Target, chimpanzee WAP four-disulfide core domain protein 5: RKKGEKSGGCPPDDGPCLLSVPDQCVEDSQCPLTRKCCYRACFRQCVPRVSVKLGSCPEDQLRCLSPMNHLCHKDSDCSGKKRCCHSACGRDCRDPARG

Starting antibody Fv: VH: EVQLVESGGGLVQPGGSLRLSCAASGFTFDDYDMNWVRQAPGKGLEWVGEIGQGDSDSTTHYAESVKGRFTISRDDSKNSLYLQMNSLKTEDTAVYYCARVDQSVTGGTSTIGGMDPWGQGTTVTVSS VL: DIVMTQTPLSLSVTPGQPASISCKSSQSLLFGDGTNFVNWVLQKPGQSPQRLIYEVSNLASGVPDRFSGSGSGTDFTLKISRVEAEDVGVYYCMQDYKGVTFGQGTKLEIK

This is the structural model for those sequences.
């Protein structure tokens, strides 16, 4: 984690793009209190952070042939050390890569 | 159902140390930033510090009055928040509360709703 | 540090009458997204503090609608339209824009 970056992660960006809204921030230090500077809805905004578990999500190179289906929204939705990772057809709880 | 319970308060001499605990239940502790707030006898509320979400390198911030002497930590596997108090002074005498930062992201907007809930408090007395 | 200054520090109110508490900050609490980072906390006698109002004007769950909050920037106000016996206690404004600071508290009593 870079110096000055707040702990935790950005919530998922599931909403529609809000065109022509100017960025509110460039980095976490410009956000009040515990909010993080996150790219969501097509602009950078200060939002409440979500918890992030250790390890990286595995890469998923498969194309989705089914409707998108999100089985989790954040790492804390997943049991144990599993992380909420994007896969071909949505987010799912997966074992993290070593890291 | 959402509860915070502080413990570990007591009587200690100036220069001593004490560790407070805050046990959380009824919510996903990992998802929330946490605060310590204190209240000296007959006085108002004073923020002590905060600890952010994350694992072992969670971000902390402290009031100037306690910086360098107090350390906030958390153990998410035990749903517990801690306050290590070193080099205690008589002016640290207070009831110590833990409080959860109420956080939400709703409909493409985000809110932080102050502190909710608060624990019942644990009393620290620093006296010769 | 951002200083929060409450006035008055003490109120004595006849039941059924309105009450108003002012809170002024030493710096603007208005962020670029239009949010003001001001909350109100009530501590009833012998109890832990409890959330009353968040983000200036939003009532916490279970708070009666005779409570209201208003303001922007540096000037914020808590109002009770009709004070009841259960409203006694100390009211604190607080900012959570940069760190956290509380006002001095306003003690509300029934006369």
């Amino acid at each position: 984690r870079k110096k000055g970056e707040k702990s935790g992660g950005c919530p998922p960006d599931d909403g529609p793009c809000l065109l022509s809204v100017p960025d509110q921030c460039v980095e976490d230090s410009q956000c009040p209190l515990t909010r993080k500077c996150c790219y969501r809805a097509c602009f950078r905004q200060c939002v409440p952070r979500v918890s992030v578990k250790l390890g990286s999500c595995p890469e998923d190179q498969l194309r989705c042939l089914s409707p998108m289906n999100h089985l989790c929204h954040k790492d804390s939705d997943c049991s144990g050390k599993k992380r909420c990772c994007h896969s071909a057809c949505g987010r799912d709880c997966r074992d993290p890569a070593r890291g | 159902e959402v509860q915070l319970v502080e413990s570990g308060g007591g009587l200690v001499q100036p220069g001593g140390s004490l560790r407070l605990s805050c046990a959380a239940s009824g919510f996903t502790f990992d998802d929330y930033d946490m605060n310590w707030v204190r209240q000296a006898p007959g006085k108002g509320l004073e923020w002590v510090g905060e600890i952010g979400q994350g694992d072992s390198d969670s971000t902390t911030h402290y009031a100037e009055s306690v910086k360098g002497r107090f350390t906030i930590s958390r153990d998410d596997s035990k749903n517990s928040l801690y306050l290590q108090m070193n080099s205690l002074k008589t002016e640290d005498t207070a009831v110590y509360y833990c409080a959860r930062v109420d956080q939400s992201v709703t409909g493409g907007t985000s809110t932080i709703g102050g502190m909710d809930p608060w624990g019942q408090g644990t009393t620290v007395t620093v006296s010769s | 540090d951002i200083v929060m200054t409450q006035t008055p520090l003490s109120l004595s109110v006849t039941p059924g009458q309105p009450a108003s508490i002012s809170c002024k900050s030493s710096q603007s609490l208005l962020f670029g997204d239009g949010t003001n980072f001001v909350n109100w906390v009530l501590q009833k006698p012998g109890q832990s503090p409890q959330r009353l109002i968040y983000e200036v004007s939003n009532l916490a769950s279970g708070v009666p609608d005779r409570f209201s909050g208003s303001g922007s920037g540096t000037d914020f106000t808590l109002k009770i339209s009709r004070v009841e016996a259960e409203d006694v206690g100390v009211y604190y404004c607080m900012q959570d824009y940069k760190g956290v600071t509380f006002g001095q508290g306003t003690k509300l009593e029934i006369k």

All structures and mutation effects described here are computed predictions, not measurements.

## Variant 1: H:Asp57

With H:aspartate 57 to tyrosine, the binder is predicted to grip the target as poorly as the starting design. (H: and L: mark the binder's heavy and light chains, each numbered sequentially; target residues have no prefix.) The model cannot place the antibody reliably with either the acid or the ring at this CDR-H2 position. The starting design remains the template, the best design so far and the basis for the next variant.

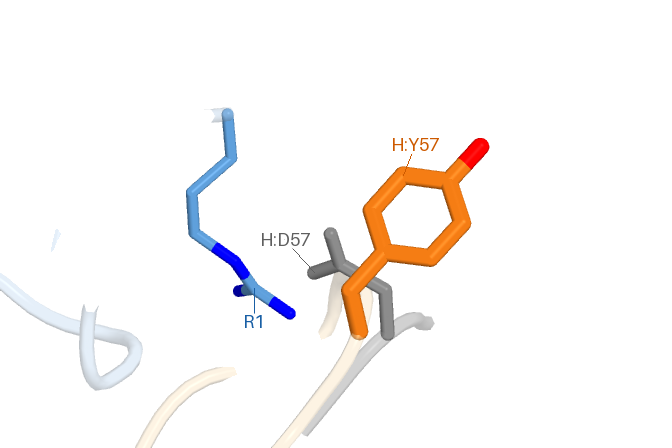
H:aspartate 57 to tyrosine near Arg1, with the old side chain in gray, the new one in orange and the target in blue. These views use one predicted model apiece and draw its polar contacts as dashes; the text follows the consensus of the predictions, so the two can differ.

## Variant 2: H:Ile112

Here H:isoleucine 112 to valine keeps predicted binding equally weak. Trimming a carbon from this CDR-H3 side chain leaves the binding mode unresolved.

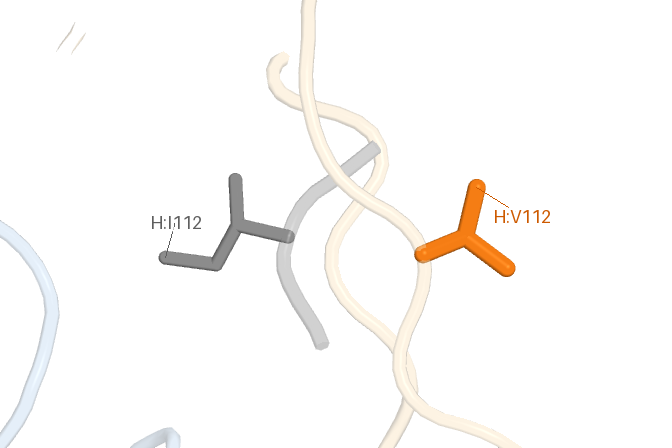
H:isoleucine 112 to valine, with the old binder overlaid on the new pose and no target residue close enough to draw.

## Variant 3: L:Phe31

The variant L:phenylalanine 31 to methionine, modelled against the target, shows no change in affinity. A flexible side chain replaces a ring in CDR-L1, and there is still no dependable interface to inspect.

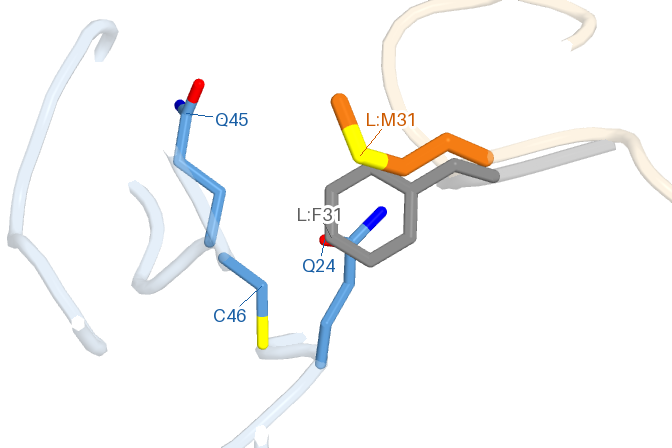
L:phenylalanine 31 to methionine near Gln24, Gln45 and Cys46, with the old binder overlaid on the new pose.

## Variant 4: H:Ser110 and L:Leu59

With H:serine 110 to tyrosine and L:leucine 59 to arginine, the expected grip is as weak as before. Adding a ring to CDR-H3 and a positive charge to CDR-L2 does not settle the antibody on the target.

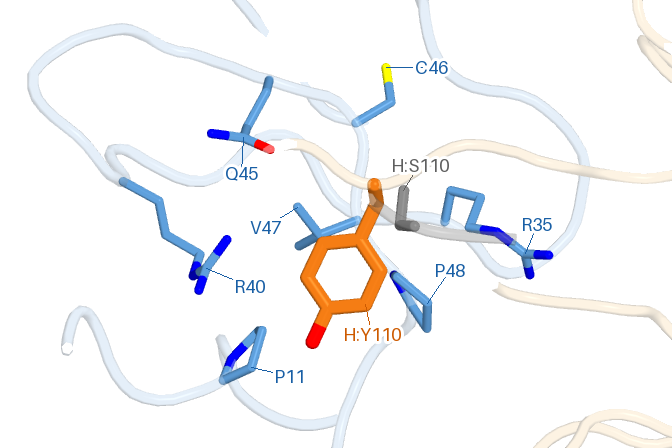
H:serine 110 to tyrosine among Pro11, Arg35, Arg40, Val47 and Pro48.

## Variant 5: H:Gly52

Here H:glycine 52 to aspartate leaves computed binding just as poor. CDR-H2 gains an acid where it had no side chain, but the antibody's placement stays uncertain.

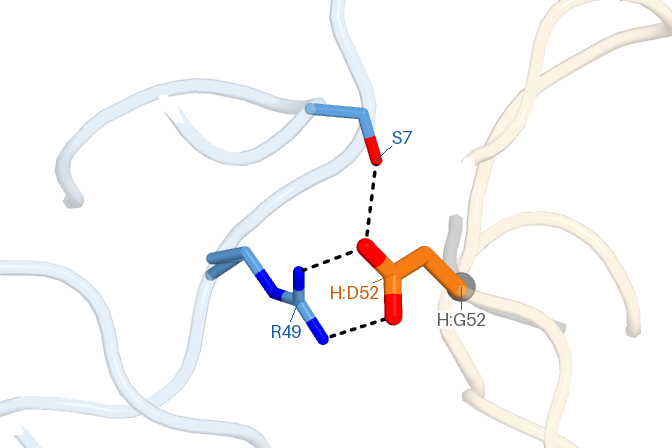
H:glycine 52 to aspartate beside Ser7 and Arg49.

## Variant 6: H:Ser110 and L:Thr35

The variant pairing H:serine 110 to phenylalanine with L:threonine 35 to glutamate gives no change in predicted affinity. A hydrophobic ring in CDR-H3 and an acid in CDR-L1 yield no trustworthy contacts.

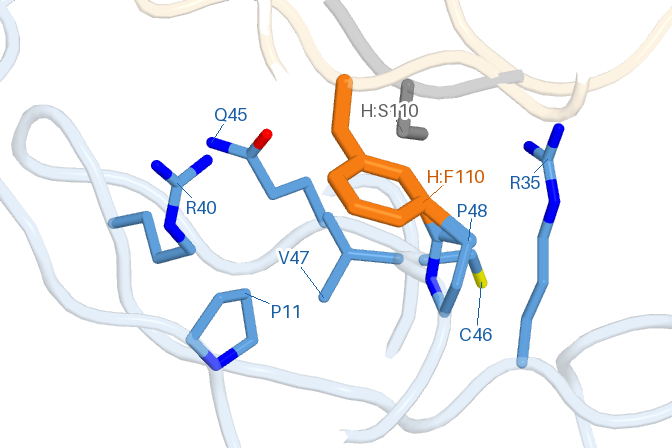
H:serine 110 to phenylalanine among Pro11, Arg35, Arg40, Val47 and Pro48.

## Variant 7: H:Ser104

With H:serine 104 to glutamate, the modelled grip remains equally poor. The longer, charged side chain in CDR-H3 leaves the complex ill defined.

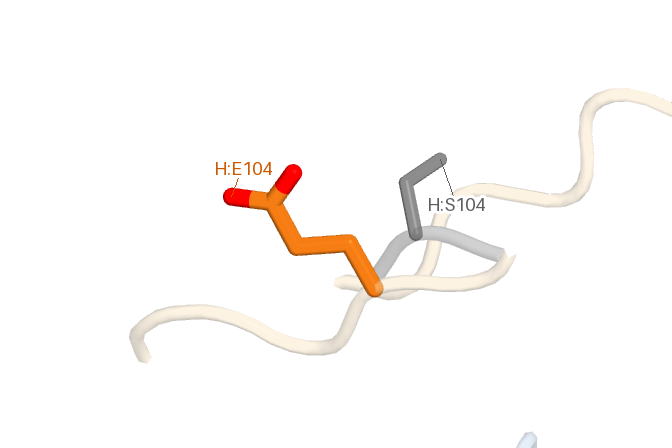
H:serine 104 to glutamate, with no target residue near enough to show.

## Variant 8: H:Asp55 and L:Thr35

Here H:aspartate 55 to phenylalanine and L:threonine 35 to tryptophan hold predicted binding at the same low level. These rings in CDR-H2 and CDR-L1 produce no clear docking, so aromatic bulk in itself seems insufficient.

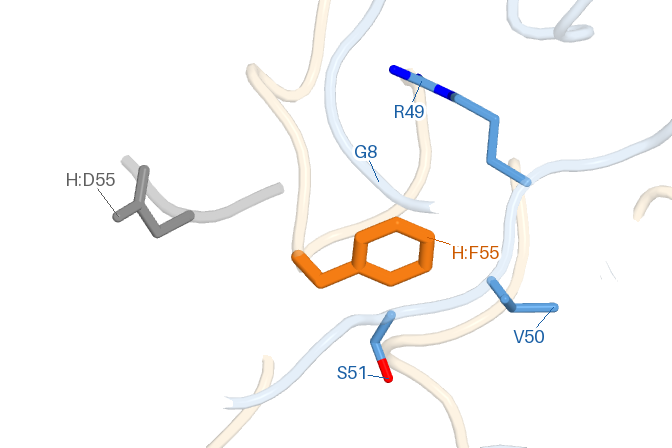
H:aspartate 55 to phenylalanine near Gly8, Arg49, Val50 and Ser51, with the old binder overlaid on the new pose.

## Variant 9: H:Asp57 and H:Ser110

The variant combining H:aspartate 57 to serine with H:serine 110 to tyrosine shows no change in computed affinity. CDR-H2 loses a charge and CDR-H3 gains a ring, yet the pose remains doubtful. The template is still the starting design.

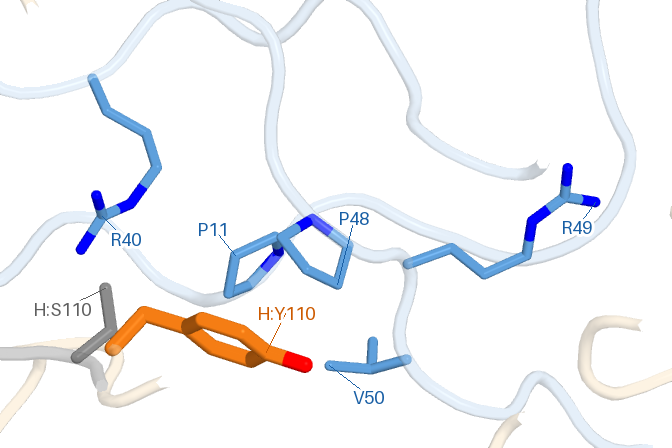
H:serine 110 to tyrosine near Pro11, Arg40, Pro48, Arg49 and Val50, with the old binder overlaid on the new pose.

## Variant 10: H:Val105

With H:valine 105 to tyrosine, the binder is predicted to grip the target better. A defined pose now appears, in which this CDR-H3 tyrosine lies against Pro11, Pro12, Val50 and His73 while its backbone hydrogen-bonds to Lys74. Aromatic rings pack well against prolines, and tyrosine probably spans a patch that valine is too short to cover. This variant becomes the template.

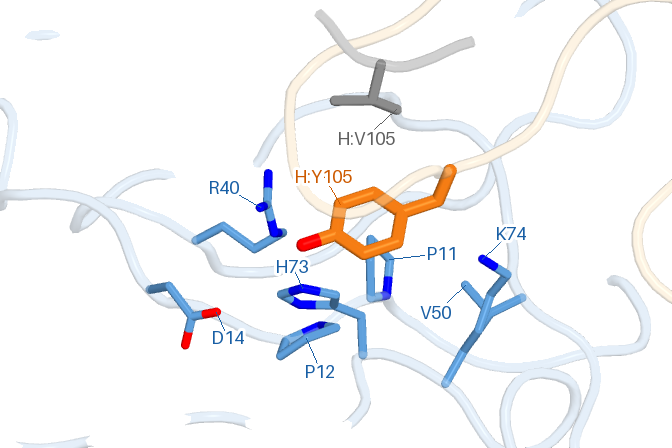
H:valine 105 to tyrosine near Pro11, Pro12, Val50, His73 and Lys74, with the old binder overlaid on the new pose.

## Variant 11: H:Ser110

Here H:serine 110 to tyrosine raises predicted binding. The serine makes no consistent contact, whereas the tyrosine reaches Val47 and Pro48 and hydrogen-bonds to Arg40, a mixed surface suited to a ring with a polar tip. Elsewhere, H:Glu50 meets Thr34, H:Thr59 settles against Ser7, and H:Gln103 gains a hydrogen bond to the Thr34 backbone.

The same mutation brings no benefit alongside other changes in variants 4 and 9, which suggests that it needs H:Tyr105 to anchor the loop first. The template now carries both tyrosines.

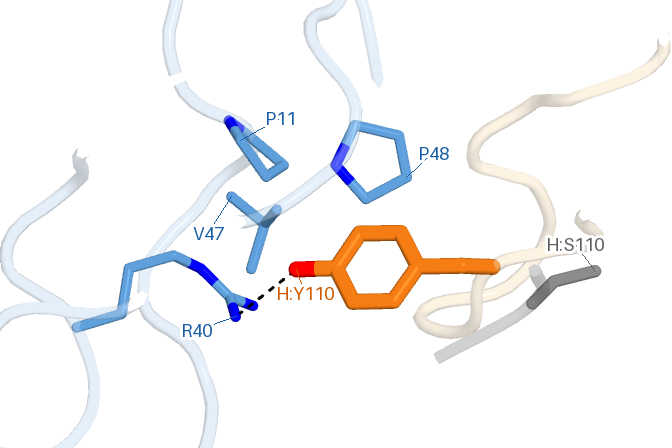
H:serine 110 to tyrosine beside Pro11, Arg40, Val47 and Pro48.

## Variant 12: H:Gln103

The variant H:glutamine 103 to glutamate, modelled against the target, shows a large loss in affinity. In the template, this CDR-H3 glutamine hydrogen-bonds to both the backbone and side chain of Thr34 and rests on Pro48. With glutamate, the antibody no longer has a reliable pose. The shapes are nearly identical, so the likely cause is losing the amide's hydrogen-bond donor, burying a charge, or both. The template keeps glutamine.

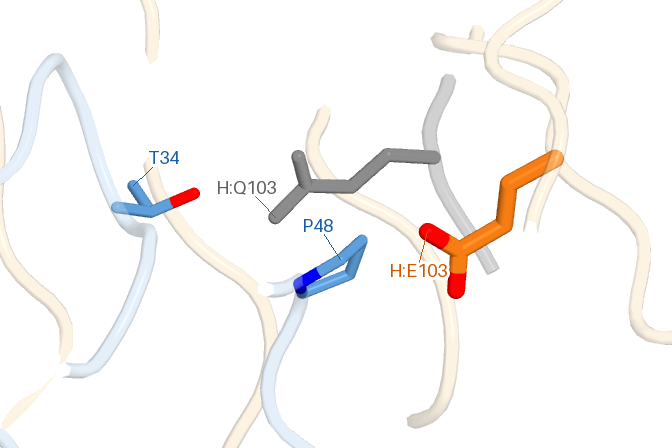
H:glutamine 103 to glutamate beside Thr34 and Pro48.

## Variant 13: L:Gly32 and L:Val100

With L:glycine 32 to valine and L:valine 100 to isoleucine, the binder is expected to grip the target worse. In CDR-L1, valine touches Gln24 where glycine has no stable partner. In CDR-L3, isoleucine sits against Leu33, which valine only grazes.

The heavy chain gains contacts with Arg1, Arg49 and Ser51, but H:Asp31 loses its packing against Lys74, as does H:Glu50 against Leu33 and Thr34. Replacing glycine with a branched residue may strain CDR-L1, although neither mutation is tested alone. The template is unchanged.

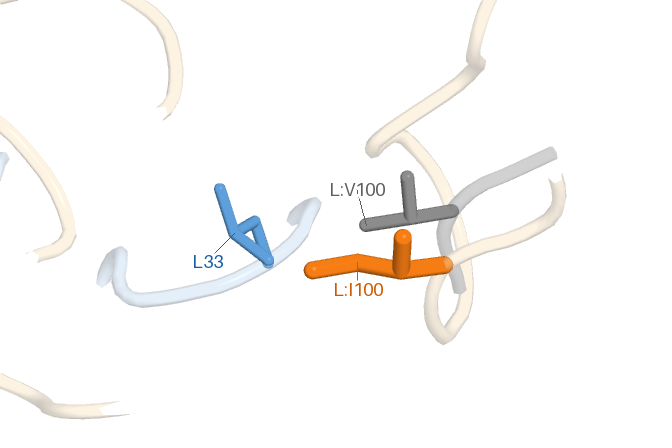
L:valine 100 to isoleucine beside Leu33.

## Variant 14: L:Asp33

Here L:aspartate 33 to glutamine sharply lowers predicted binding. The CDR-L1 aspartate forms a salt bridge with Arg35. Neutral glutamine cannot, and it lies against Asp23 and Val26 in a different pose. The charge pair probably helps orient the antibody, and the template retains it.

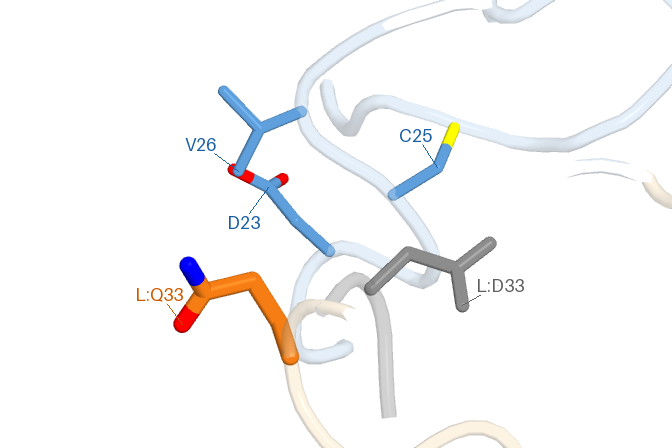
L:aspartate 33 to glutamine near Asp23, Cys25 and Val26, with the old binder overlaid on the new pose.

## Variant 15: H:Val101 and L:Thr35

The variant carrying H:valine 101 to phenylalanine and L:threonine 35 to lysine gives a large loss in computed affinity. In CDR-H3, phenylalanine contacts Thr34 as valine does. In CDR-L1, threonine only brushes Arg35, while lysine brings a like charge close to it.

H:Asp33 and H:Glu50 lose their packing against Thr34, and H:Asp31 against Lys74, and new contacts with Arg1 and Arg49 do not compensate. Repulsion at Arg35 and crowding around Thr34 are both plausible, and this variant cannot separate them. Neither mutation is kept.

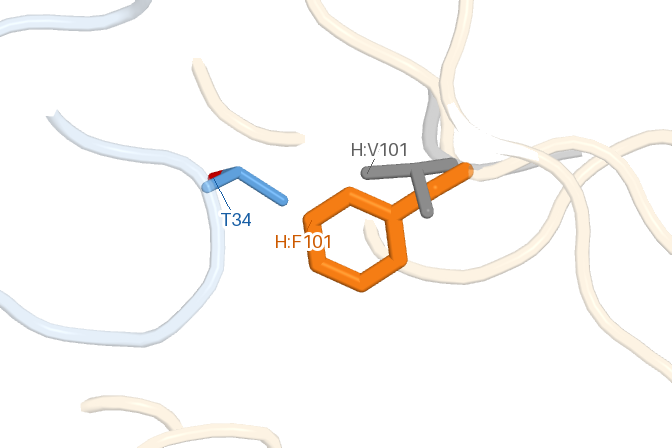
H:valine 101 to phenylalanine beside Thr34.

## Variant 16: L:Lys98

With L:lysine 98 to methionine, the modelled grip is worse. Neither residue makes a lasting target contact from this CDR-L3 position, so local contacts do not explain the result. The effect may be indirect: the heavy chain loses packing at Thr34 and a hydrogen bond from H:Thr59 to Ser7, though it gains contacts with Asp14, Arg49 and Ser51. Lysine stays in the template.

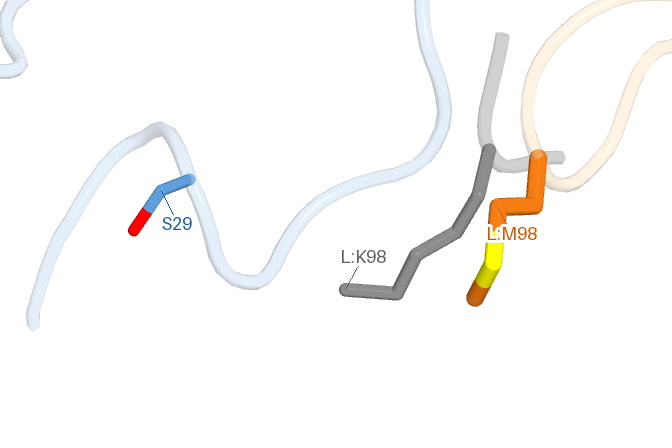
L:lysine 98 to methionine near Ser29.

## Variant 17: H:Asp57 and H:Gly108

Here H:aspartate 57 to tryptophan and H:glycine 108 to serine keep predicted binding about steady. Tryptophan gives up the aspartate's salt bridge and backbone hydrogen bond with Arg1, and instead spreads over Arg1, Glu5, Lys6 and Ser7. In CDR-H3, serine loses the glycine's faint contact with His73.

Elsewhere, H:Tyr110 engages Arg35 and H:Asp33 leans on Arg49, while some packing at Lys74 and Thr34 disappears. The gains and losses appear to cancel, and the template stands.

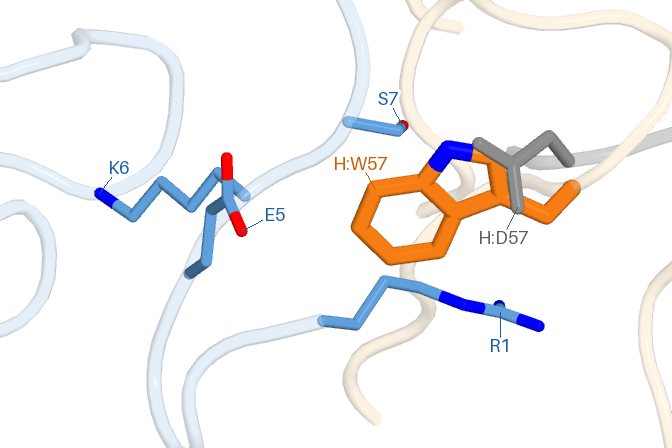
H:aspartate 57 to tryptophan beside Arg1, Glu5, Lys6 and Ser7.

## Variant 18: H:Asp31 and H:Tyr105

The variant joining H:aspartate 31 to asparagine with H:tyrosine 105 to tryptophan shows essentially no change in expected affinity. In CDR-H1, asparagine preserves the hydrogen bonds to Ser51 and Ser76 but no longer touches Lys74.

Tryptophan retains Pro11, Val50 and the backbone bond to Lys74, and trades Pro12 and His73 for Arg40, Val47 and Pro48. Among other shifts, H:Tyr110 gains a hydrogen bond to Arg35 and H:Gln103 loses its bond to the Thr34 backbone. Either large ring seems able to cover this patch, at least in this pairing. Neither mutation is carried forward.

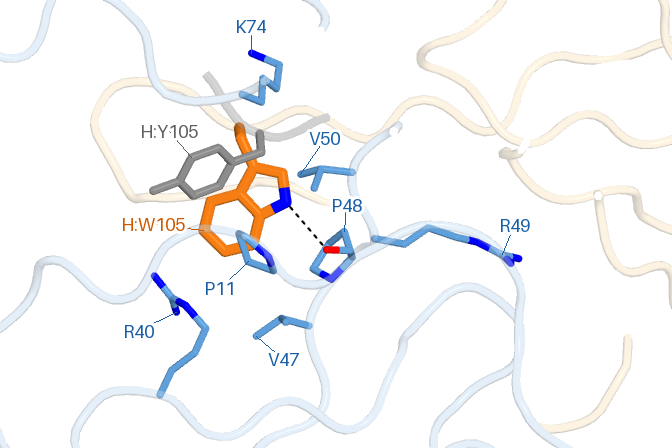
H:tyrosine 105 to tryptophan among Pro11, Arg40, Val47, Pro48, Val50 and Lys74.

## Variant 19: L:Gly99 and L:Val100

With L:glycine 99 to threonine and L:valine 100 to isoleucine, the binder is predicted to grip the target slightly better. Threonine, like glycine, only skims Leu33, while isoleucine makes fuller contact with it than valine does. H:Gln53 gains packing against Ser51 and H:Asp57 against Arg1, and H:Glu50 loses Thr34.

A closer hydrophobic fit between CDR-L3 and Leu33 may contribute. However, the same isoleucine appears in variant 13, which fares worse, so the small gain can only be assigned to the pair. Both mutations enter the template.

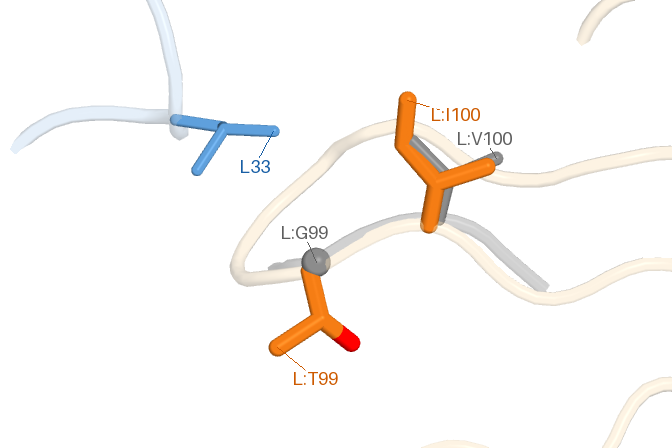
L:valine 100 to isoleucine and L:glycine 99 to threonine beside Leu33.

## The resulting design

Variant 19 is the best of the series, carrying H:Tyr105, H:Tyr110, L:Thr99 and L:Ile100. Its predicted binding is far better than the starting design's, and its interface is modelled with moderate confidence.

Final sequence: VH: EVQLVESGGGLVQPGGSLRLSCAASGFTFDDYDMNWVRQAPGKGLEWVGEIGQGDSDSTTHYAESVKGRFTISRDDSKNSLYLQMNSLKTEDTAVYYCARVDQSYTGGTYTIGGMDPWGQGTTVTVSS VL: DIVMTQTPLSLSVTPGQPASISCKSSQSLLFGDGTNFVNWVLQKPGQSPQRLIYEVSNLASGVPDRFSGSGSGTDFTLKISRVEAEDVGVYYCMQDYKTITFGQGTKLEIK

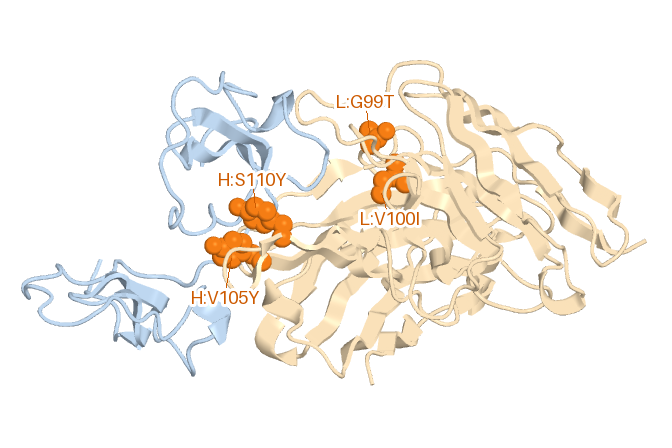
The whole final complex, with the target in pale blue, the binder in pale orange and the side chains that differ from the start as orange spheres.

## What this target wants

Above all, the predictions favor large aromatics in CDR-H3, facing the surface formed by Pro11, Pro12, Val47, Pro48 and Val50. H:Tyr105 establishes the pose, with tryptophan apparently tolerated there. Once it is present, H:Tyr110 extends the packing and bonds to Arg40.

They also favor specific polar partners for Thr34 and Arg35: a neutral amide at H:Gln103 and an acid at L:Asp33. In the final model, L:Glu55 also pairs with Arg35, and H:Asp33 and H:Glu50 pair with Arg49, though no variant tests these positions.

Around Pro32 and Leu33, the modelled interface is largely hydrophobic, using L:Phe31, L:Phe37, L:Tyr97 and L:Ile100, the last slightly favored together with L:Thr99. L:Lys98 is preferred over methionine, and in the final model it bonds to the backbone of Ser29 and Gln30. H:Asp31 and H:Asp57 appear more open to substitution.

The predictions argue against making H:Gln103 acidic or removing the charge of L:Asp33. On the less certain evidence of paired mutations, they also disfavor a positive charge beside Arg35, extra bulk at H:Val101 and a branched residue in place of L:Gly32.